Shaping a minibinder against a Nocardia WXG100 protein

A tryptophan sits on one of the helices of this site, with phenylalanines, leucines and scattered charges for company. It belongs to our target, a WXG100 family type VII secretion protein from Nocardia.

Target sequence: MGQRFTVDVDQLEQVATLLSAFAGFIEANLDEFDTRMSAVLGASWEGIAARAFDDAQRQWGATARTFVADIRSAGDTVQQARDRYVRAAELNRQMS

Starting minibinder: AAREGAIRIIEELPERFREEARKYIGRLSLVADDAEDVDDPYDGHGDPPPKLIARAIELIETFADVFFRQLERLARILREEEE

Backbone model:
């Protein structure tokens, strides 16, 4: 059997909650940014430079939302680790 | 006029984000410090909780860096078009 350490499962739950909250904060700000930029830029700005900016803004948004998903995935990983430690402790008690 | 409004929106966002990101990173770092006091030498099994927390902090820090660089690029495109 490998080595063991003391795990605070409440702290792991706190970490998962913090990561989920931060991902939500990022996503809300991305949505607000998209809405405000659309309202400001409108159809009055056209041409090659406007197209280049629109392409760059779309890529920025897609990249940012990929990071939101990554942060949420990290939170899910922490939650799963917490669940595994709880299950292992229960199994050890039952096997005694 | 429209481009100046867009630049203002881009320039407002970093301060709001930076302050909130600092709060979350700070709280995660406190939890990670507590987990590092645990006596748990590695033996080849999966990642222990302190390593998982450190990776989460790295993701947030990497995101903040990329996020601000790309906003600067957007602002630069708008300023170059005005010339």
């Amino acid at each position: 059997m490998g080595q063991r350490f003391t795990v605070d499962v409440d702290q792991l739950e706190q970490v998962a909650t913090l990561l989920s909250a931060f991902a939500g904060f990022i996503e809300a700000n991305l949505d607000e940014f998209d809405t405000r930029m659309s309202a400001v830029l409108g159809a009055s700005w056209e041409g090659i430079a406007a197209r280049a900016f629109d392409d760059a803004q779309r890529q920025w948004g897609a990249t940012a939302r990929t990071f939101v998903a990554d942060i949420r995935s990290a939170g899910d990983t922490v939650q799963q680790a917490r669940d595994r430690y709880v299950r292992a402790a229960e199994l050890n008690r039952q096997m005694s | 006029a429209a481009r100046e409004g867009a630049i203002r929106i881009i320039e407002e966002l970093p301060e709001r984000f930076r302050e909130e990101a600092r709060k979350y990173i700070g709280r995660l770092s406190l939890v990670a410090d507590d987990a590092e006091d645990v006596d748990d030498p590695y033996d080849g099994h999966g990642d222990p909780p302190p390593k998982l927390i450190a990776r989460a902090i790295e993701l947030i820090e990497t995101f903040a860096d990329v996020f601000f660089r790309q906003l600067e690029r957007l602002a630069r495109i708008l300023r170059e078009e005005e010339e």

Every structure here is a prediction, and every binding outcome is inferred from those predictions, with nothing measured. The binder has 83 residues, with two helices joined by a loop. Each candidate changes the best design so far and is compared with it.

1. What does Y24N+V31L do? Both positions lie in the binder's first helix, and their original contacts are unknown because the starting design cannot be placed reliably. Result: predicted binding is greatly improved, and both changes are kept. Asn24 lies against target Leu18 and Phe22, and Leu31 against target Gln14 and Val15. Leucine's longer reach may help, as may shedding a bulky ring.

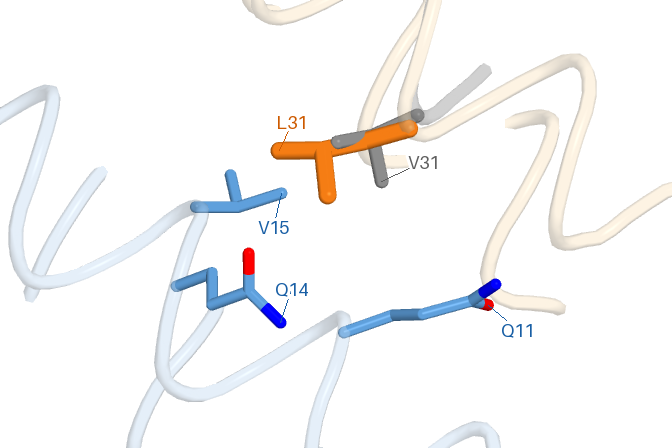
V31L beside target Gln11, Gln14 and Val15, with the old side chain gray, the new one orange and target residues blue. Here and below, any dashes link polar atoms that lie close in one sampled model; the text follows the consensus of the predictions, so the two can differ.

2. How does L28F+P41T fare? Binder Leu28, in the first helix, contacts target Val15 and Leu18, while loop residue Pro41 rests on target Tyr85. Result: the candidate ranks far worse. No reliable complex emerges. The ring may crowd leucine's spot, or the loop may miss proline's rigidity.

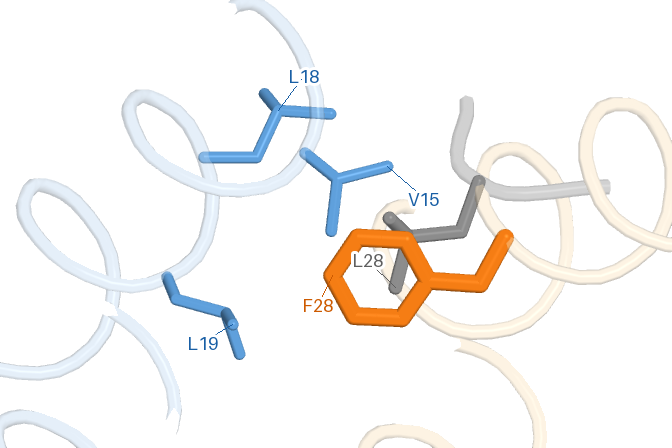
L28F with target Val15, Leu18 and Leu19.

3. What about A35T+Q70N? Binder Ala35, in the first helix, grazes target Gln11, and Gln70, in the second, lies against target Trp60 and Thr63. Result: the modelled interaction gets weaker. Thr35 finds no steady partner, and the shorter Asn70 keeps Trp60 but loses Thr63. Both new residues also suit helices less well, which may contribute.

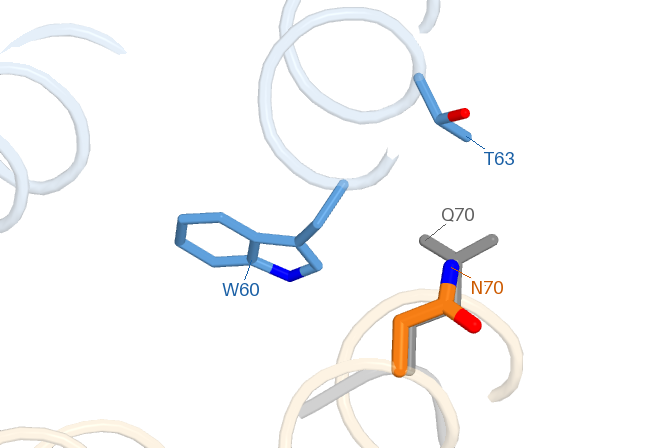
Q70N with target Trp60 and Thr63.

4. Does F17W+A35T shift things? In the binder's first helix, Phe17 meets target Ile26 and Asn29, and Ala35 again skims target Gln11. Result: this pair is predicted to bind worse. Yet Trp17 adds target Leu30, and Thr35 settles against target Asp8 and Gln11, so the contacts do not explain the decline. Threonine is a suspect, though never tested alone.

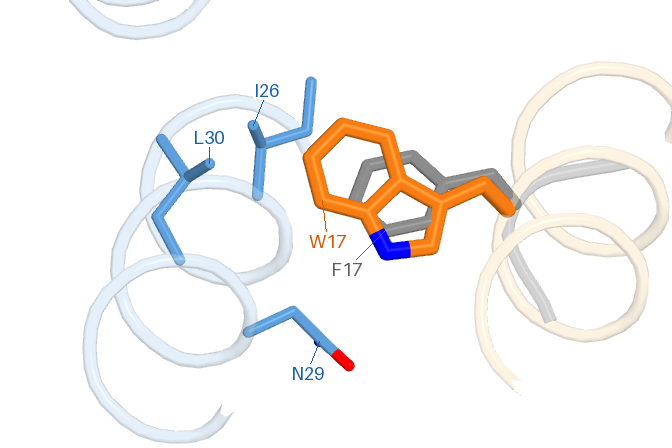
F17W with target Ile26, Asn29 and Leu30.

5. What comes of D39T+L74Y? Binder loop residue Asp39 brushes target Arg4, while Leu74, in the second helix, nestles among target Phe53, Ala56, Gln57 and Trp60. Result: predicted binding is sharply reduced. Thr39 only grazes target Tyr85, and Tyr74 loses Phe53 and Gln57. New polar contacts from the loop do not compensate. Tyrosine may be too large for the space leucine fills.

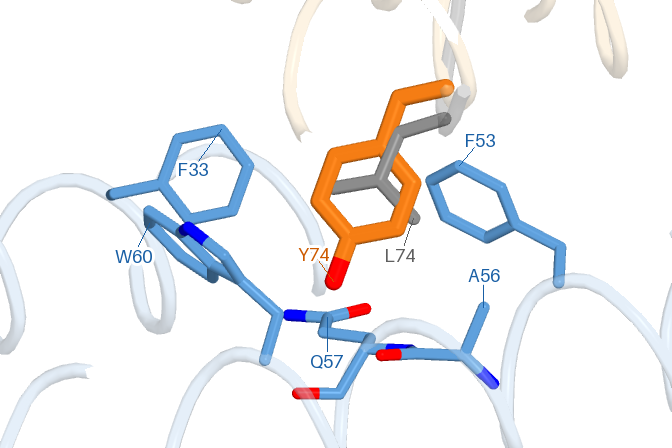
L74Y with target Phe33, Phe53, Ala56, Gln57 and Trp60.

6. Where does R16Q+Y42M land? Binder Arg16, in the first helix, hydrogen-bonds to target Asn29 and forms a salt bridge with Glu32, though it sits near the target's positive Arg36. Binder loop residue Tyr42 touches target Ala88. Result: it ranks worse. Gln16 only brushes target Phe25 and Asn29, and Met42 has no stable contact. Losing arginine's polar bonds plausibly outweighs any relief from repulsion.

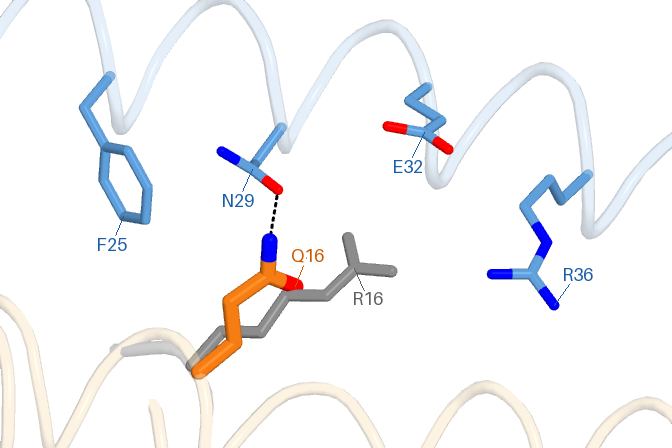
R16Q with target Phe25, Asn29, Glu32 and Arg36.

7. What does A35L do alone? Binder Ala35 has just its glancing contact with target Gln11. Result: the modelled interaction gets stronger, and Leu35 is kept. It lightly touches target Asp8, Gln11 and Leu12. Nearby, binder Asp34 gains a hydrogen bond to Gln11, and Leu28 reaches target Leu19. Leucine may seat this stretch better by offering more nonpolar surface while suiting a helix, as threonine does not.

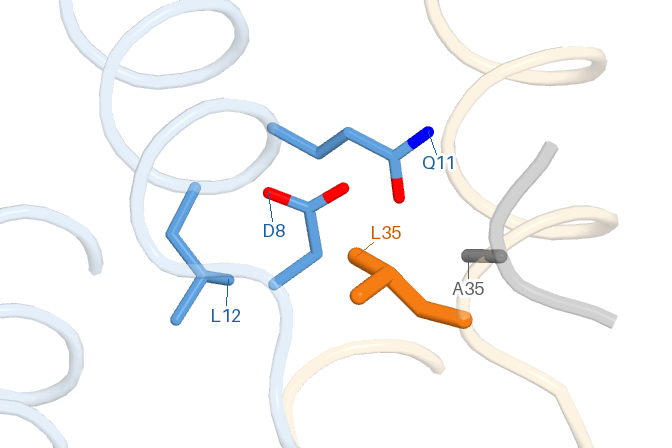
A35L with target Asp8, Gln11 and Leu12.

8. How about R16A+H45R? Binder Arg16 now leans on target Phe25 besides bonding to Asn29 and Glu32, and loop residue His45 lies against target Arg84. Result: the pair is predicted to weaken binding. Ala16 retains only a faint touch on Phe25, while Arg45 puts a positive charge near Arg84. Lost bonds and added repulsion could each matter.

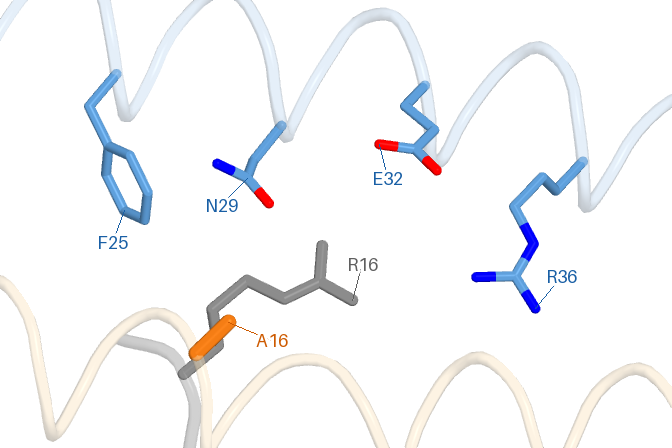
R16A with target Phe25, Asn29, Glu32 and Arg36.

9. What follows from I53D+I60V? In the binder's second helix, Ile53 contacts target Val15 and Ile60 contacts target Phe22. Result: the design is predicted to bind much worse. It loses any dependable placement. Pressing aspartate's charge against a nonpolar valine seems a likelier cause than the small trim at position 60.

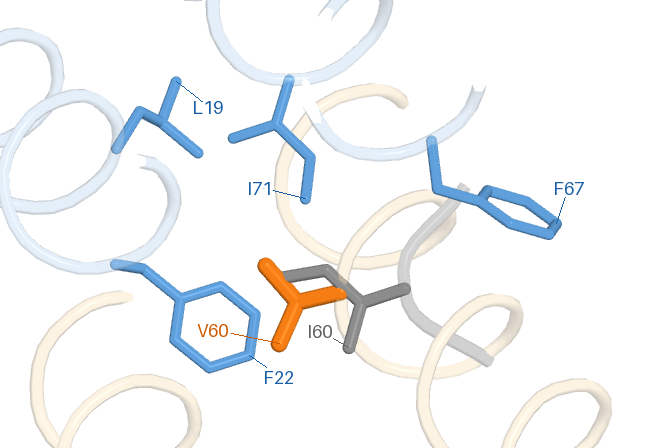
I60V with target Leu19, Phe22, Phe67 and Ile71.

10. What is the effect of A56R+I77L? Also in the second helix, binder Ala56 faces target Leu19, and Ile77 meets target Ala52 and Phe53. Result: predicted binding falls steeply. The complex is no longer modelled with confidence. A long, charged arginine probably fits badly where a methyl group met leucine, though I77L may contribute.

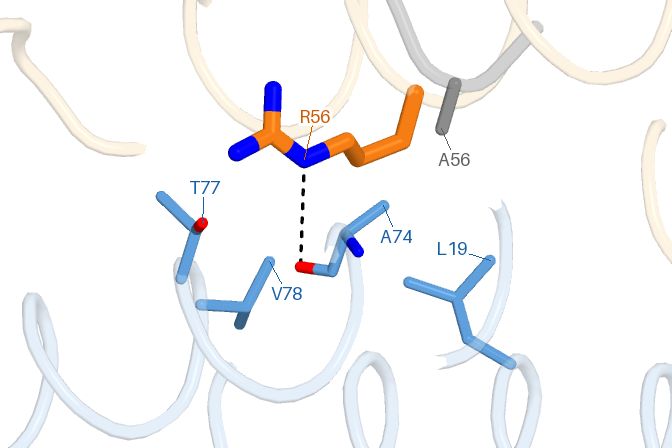
A56R with target Leu19, Ala74, Thr77 and Val78.

11. How does E12Y+F63V turn out? Binder Glu12, in the first helix, forms a salt bridge with target Arg36. Binder Phe63, in the second, sits among target Ile26, Ala64 and Phe67. Result: this candidate ranks far worse. No trustworthy arrangement remains. One change removes a charge pair and the other likely leaves a nonpolar cavity, so either could be responsible.

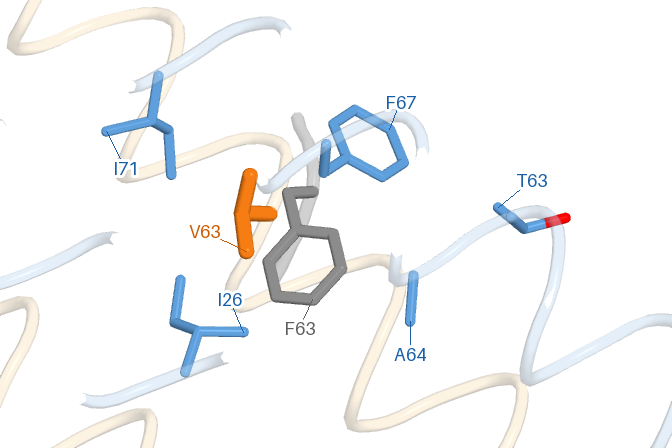
F63V with target Ile26, Thr63, Ala64, Phe67 and Ile71.

12. What happens with A6F+P41I? Binder Ala6, early in the first helix, touches target Met37 and Leu41, while the binder's Pro41 skims target Tyr85. Result: the modelled interaction gets much weaker. Phe6 reaches target Phe33, Arg36, Met37, Val40 and Phe53, and binder Ile41 meets target Phe5. However, binder Ile9 and Ile10 both lose Met37, and Ile9 loses Phe33, suggesting that the ring displaces its neighbours.

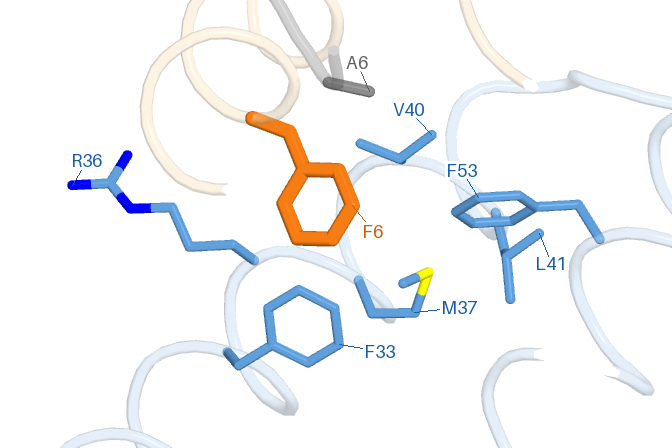
A6F with target Phe33, Arg36, Met37, Val40, Leu41 and Phe53.

13. What does E20M+R73F bring? Binder Glu20, in the first helix, lies against target Phe22 and Phe25. Binder Arg73, in the second, touches target Ala56 and hydrogen-bonds to Gln59. Result: predicted binding is reduced. Met20 keeps the same partners, and Phe73 keeps Ala56 but cannot make the hydrogen bond, which may account for the loss.

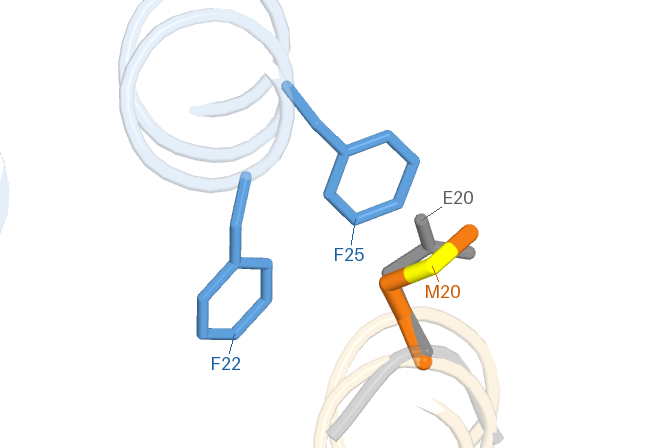
E20M with target Phe22 and Phe25.

14. Where does P49I+F67A lead? In the binder's second helix, Pro49 contacts target Leu12 and Tyr85, and Phe67 contacts target Trp60 and Ala64. Result: the candidate is predicted to bind better, and both changes carry forward. Ile49 keeps Leu12, while Ala67 stays against Trp60 and gains a backbone hydrogen bond to it. Binder Ala2 also picks up target Ala39 and Val40. The smaller residue may let the tryptophan approach, though neither change is isolated.

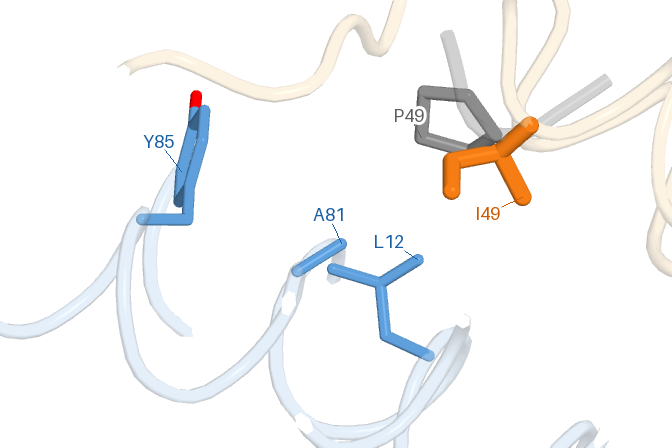
P49I with target Leu12, Ala81 and Tyr85.

15. And A67R by itself? Binder Ala67 has that contact and backbone bond with target Trp60. Result: the change is predicted to weaken binding greatly. Arg67 preserves both and adds target Thr63, so local contacts do not explain it. Farther away, binder Ala2 trades target Ala39 and Val40 for Trp45, hinting that bulk here shifts the overall fit.

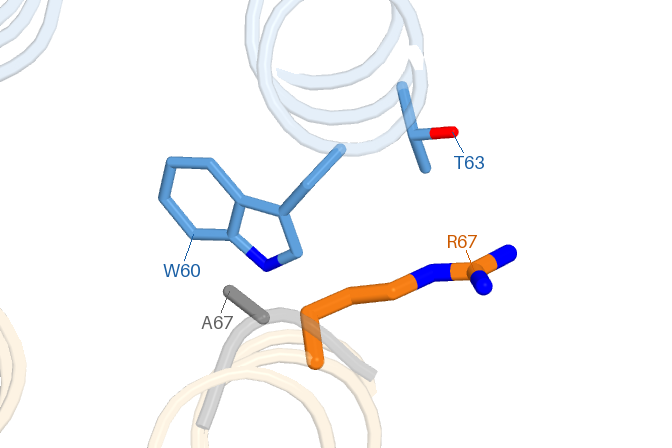
A67R with target Trp60 and Thr63.

16. What does L28D do? Binder Leu28 currently rests against target Leu18 and Leu19. Result: it ranks far worse. Asp28 makes no lasting contact, and binder Asn24 loses target Phe22. Together with the earlier phenylalanine candidate, this suggests that the patch favors a nonpolar side chain of about leucine's size.

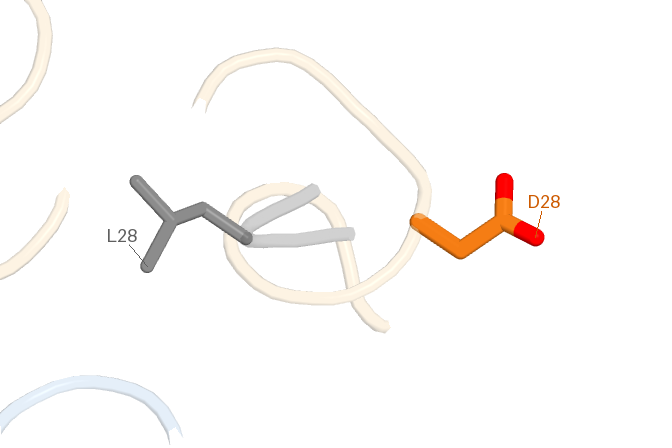
L28D, with the old binder laid onto the new pose and no target residue close enough to draw.

17. How does Y42Q+I60V compare? Binder Tyr42, in the loop, touches target Ala88, and Ile60, in the second helix, meets target Phe22 and Phe67. Result: predicted binding is improved, and both changes are adopted. Gln42 has no steady partner and Val60 keeps only Phe22. The gain may lie elsewhere: binder Asn24 hydrogen-bonds to the backbone of target Leu18, Leu28 regains target Val15, and Leu35 sits more firmly on target Asp8. Valine's acceptance here points to I53D as the problem in candidate 9.

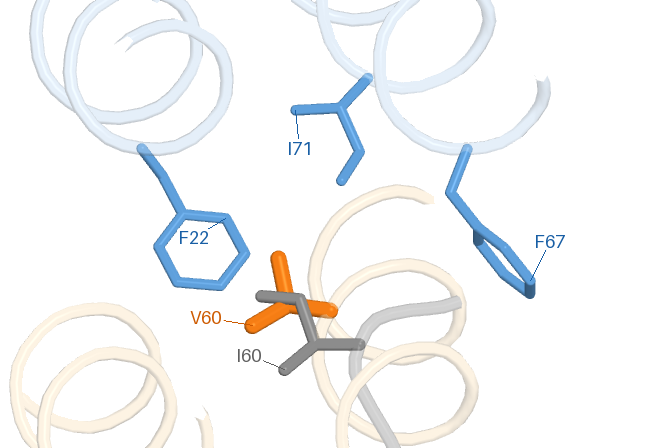
I60V with target Phe22, Phe67 and Ile71.

18. What about D39T+H45R? In the binder's loop, Asp39 now grazes target Tyr85, and His45 has no consistent partner. Result: predicted binding is essentially unchanged, and the best design so far stays. Thr39 still grazes Tyr85, and Arg45 also lacks a partner. This casts suspicion on L74Y and R16A in candidates 5 and 8, although the loop's contacts were different then.

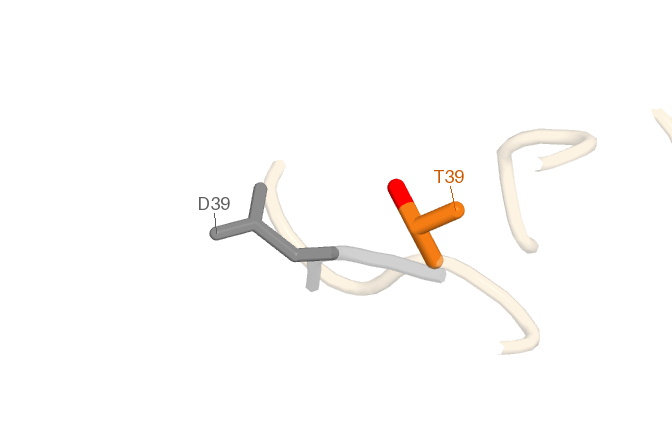
D39T, with no target residue close enough to draw.

The best design overall is candidate 17, carrying Y24N+V31L+A35L+Y42Q+P49I+I60V+F67A. It has a confidently modelled interface and is predicted to bind far better than the start.

Final sequence: AAREGAIRIIEELPERFREEARKNIGRLSLLADDLEDVDDPQDGHGDPIPKLIARAIELVETFADVAFRQLERLARILREEEE

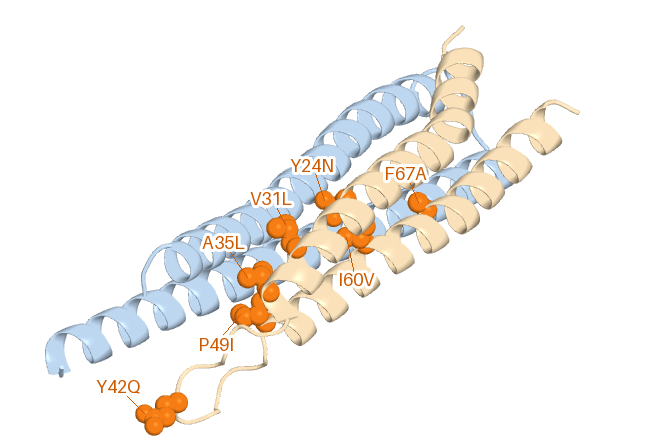
The whole final complex, with the target pale blue, the binder pale orange and side chains that differ from the start as orange spheres.

So what does this target want? The predictions favor two helices presenting well-sized nonpolar side chains. Binder Leu28 covers target Val15, Leu18 and Leu19, with Leu31, Leu35 and Ile53 extending that coverage. Binder Phe17 and Phe63 meet target Ile26 and Trp60, and Leu74 fits among target Phe33, Phe53 and Trp60. Small residues appear to suit binder positions 6, 56 and 67. The favored polar contacts are binder Arg16 with target Asn29 and Glu32, and Asn24 with the backbone of target Leu18. Binder loop positions 39 and 45 seem more tolerant.

The predictions argue against charge at binder positions 28, 53 and 56, large rings at 6, 28 and 74, arginine at 67, and shrinking Arg16 or Phe63. Only the evidence for Leu35 and against Asp28 and Arg67 comes from single changes, so the other preferences are more tentative.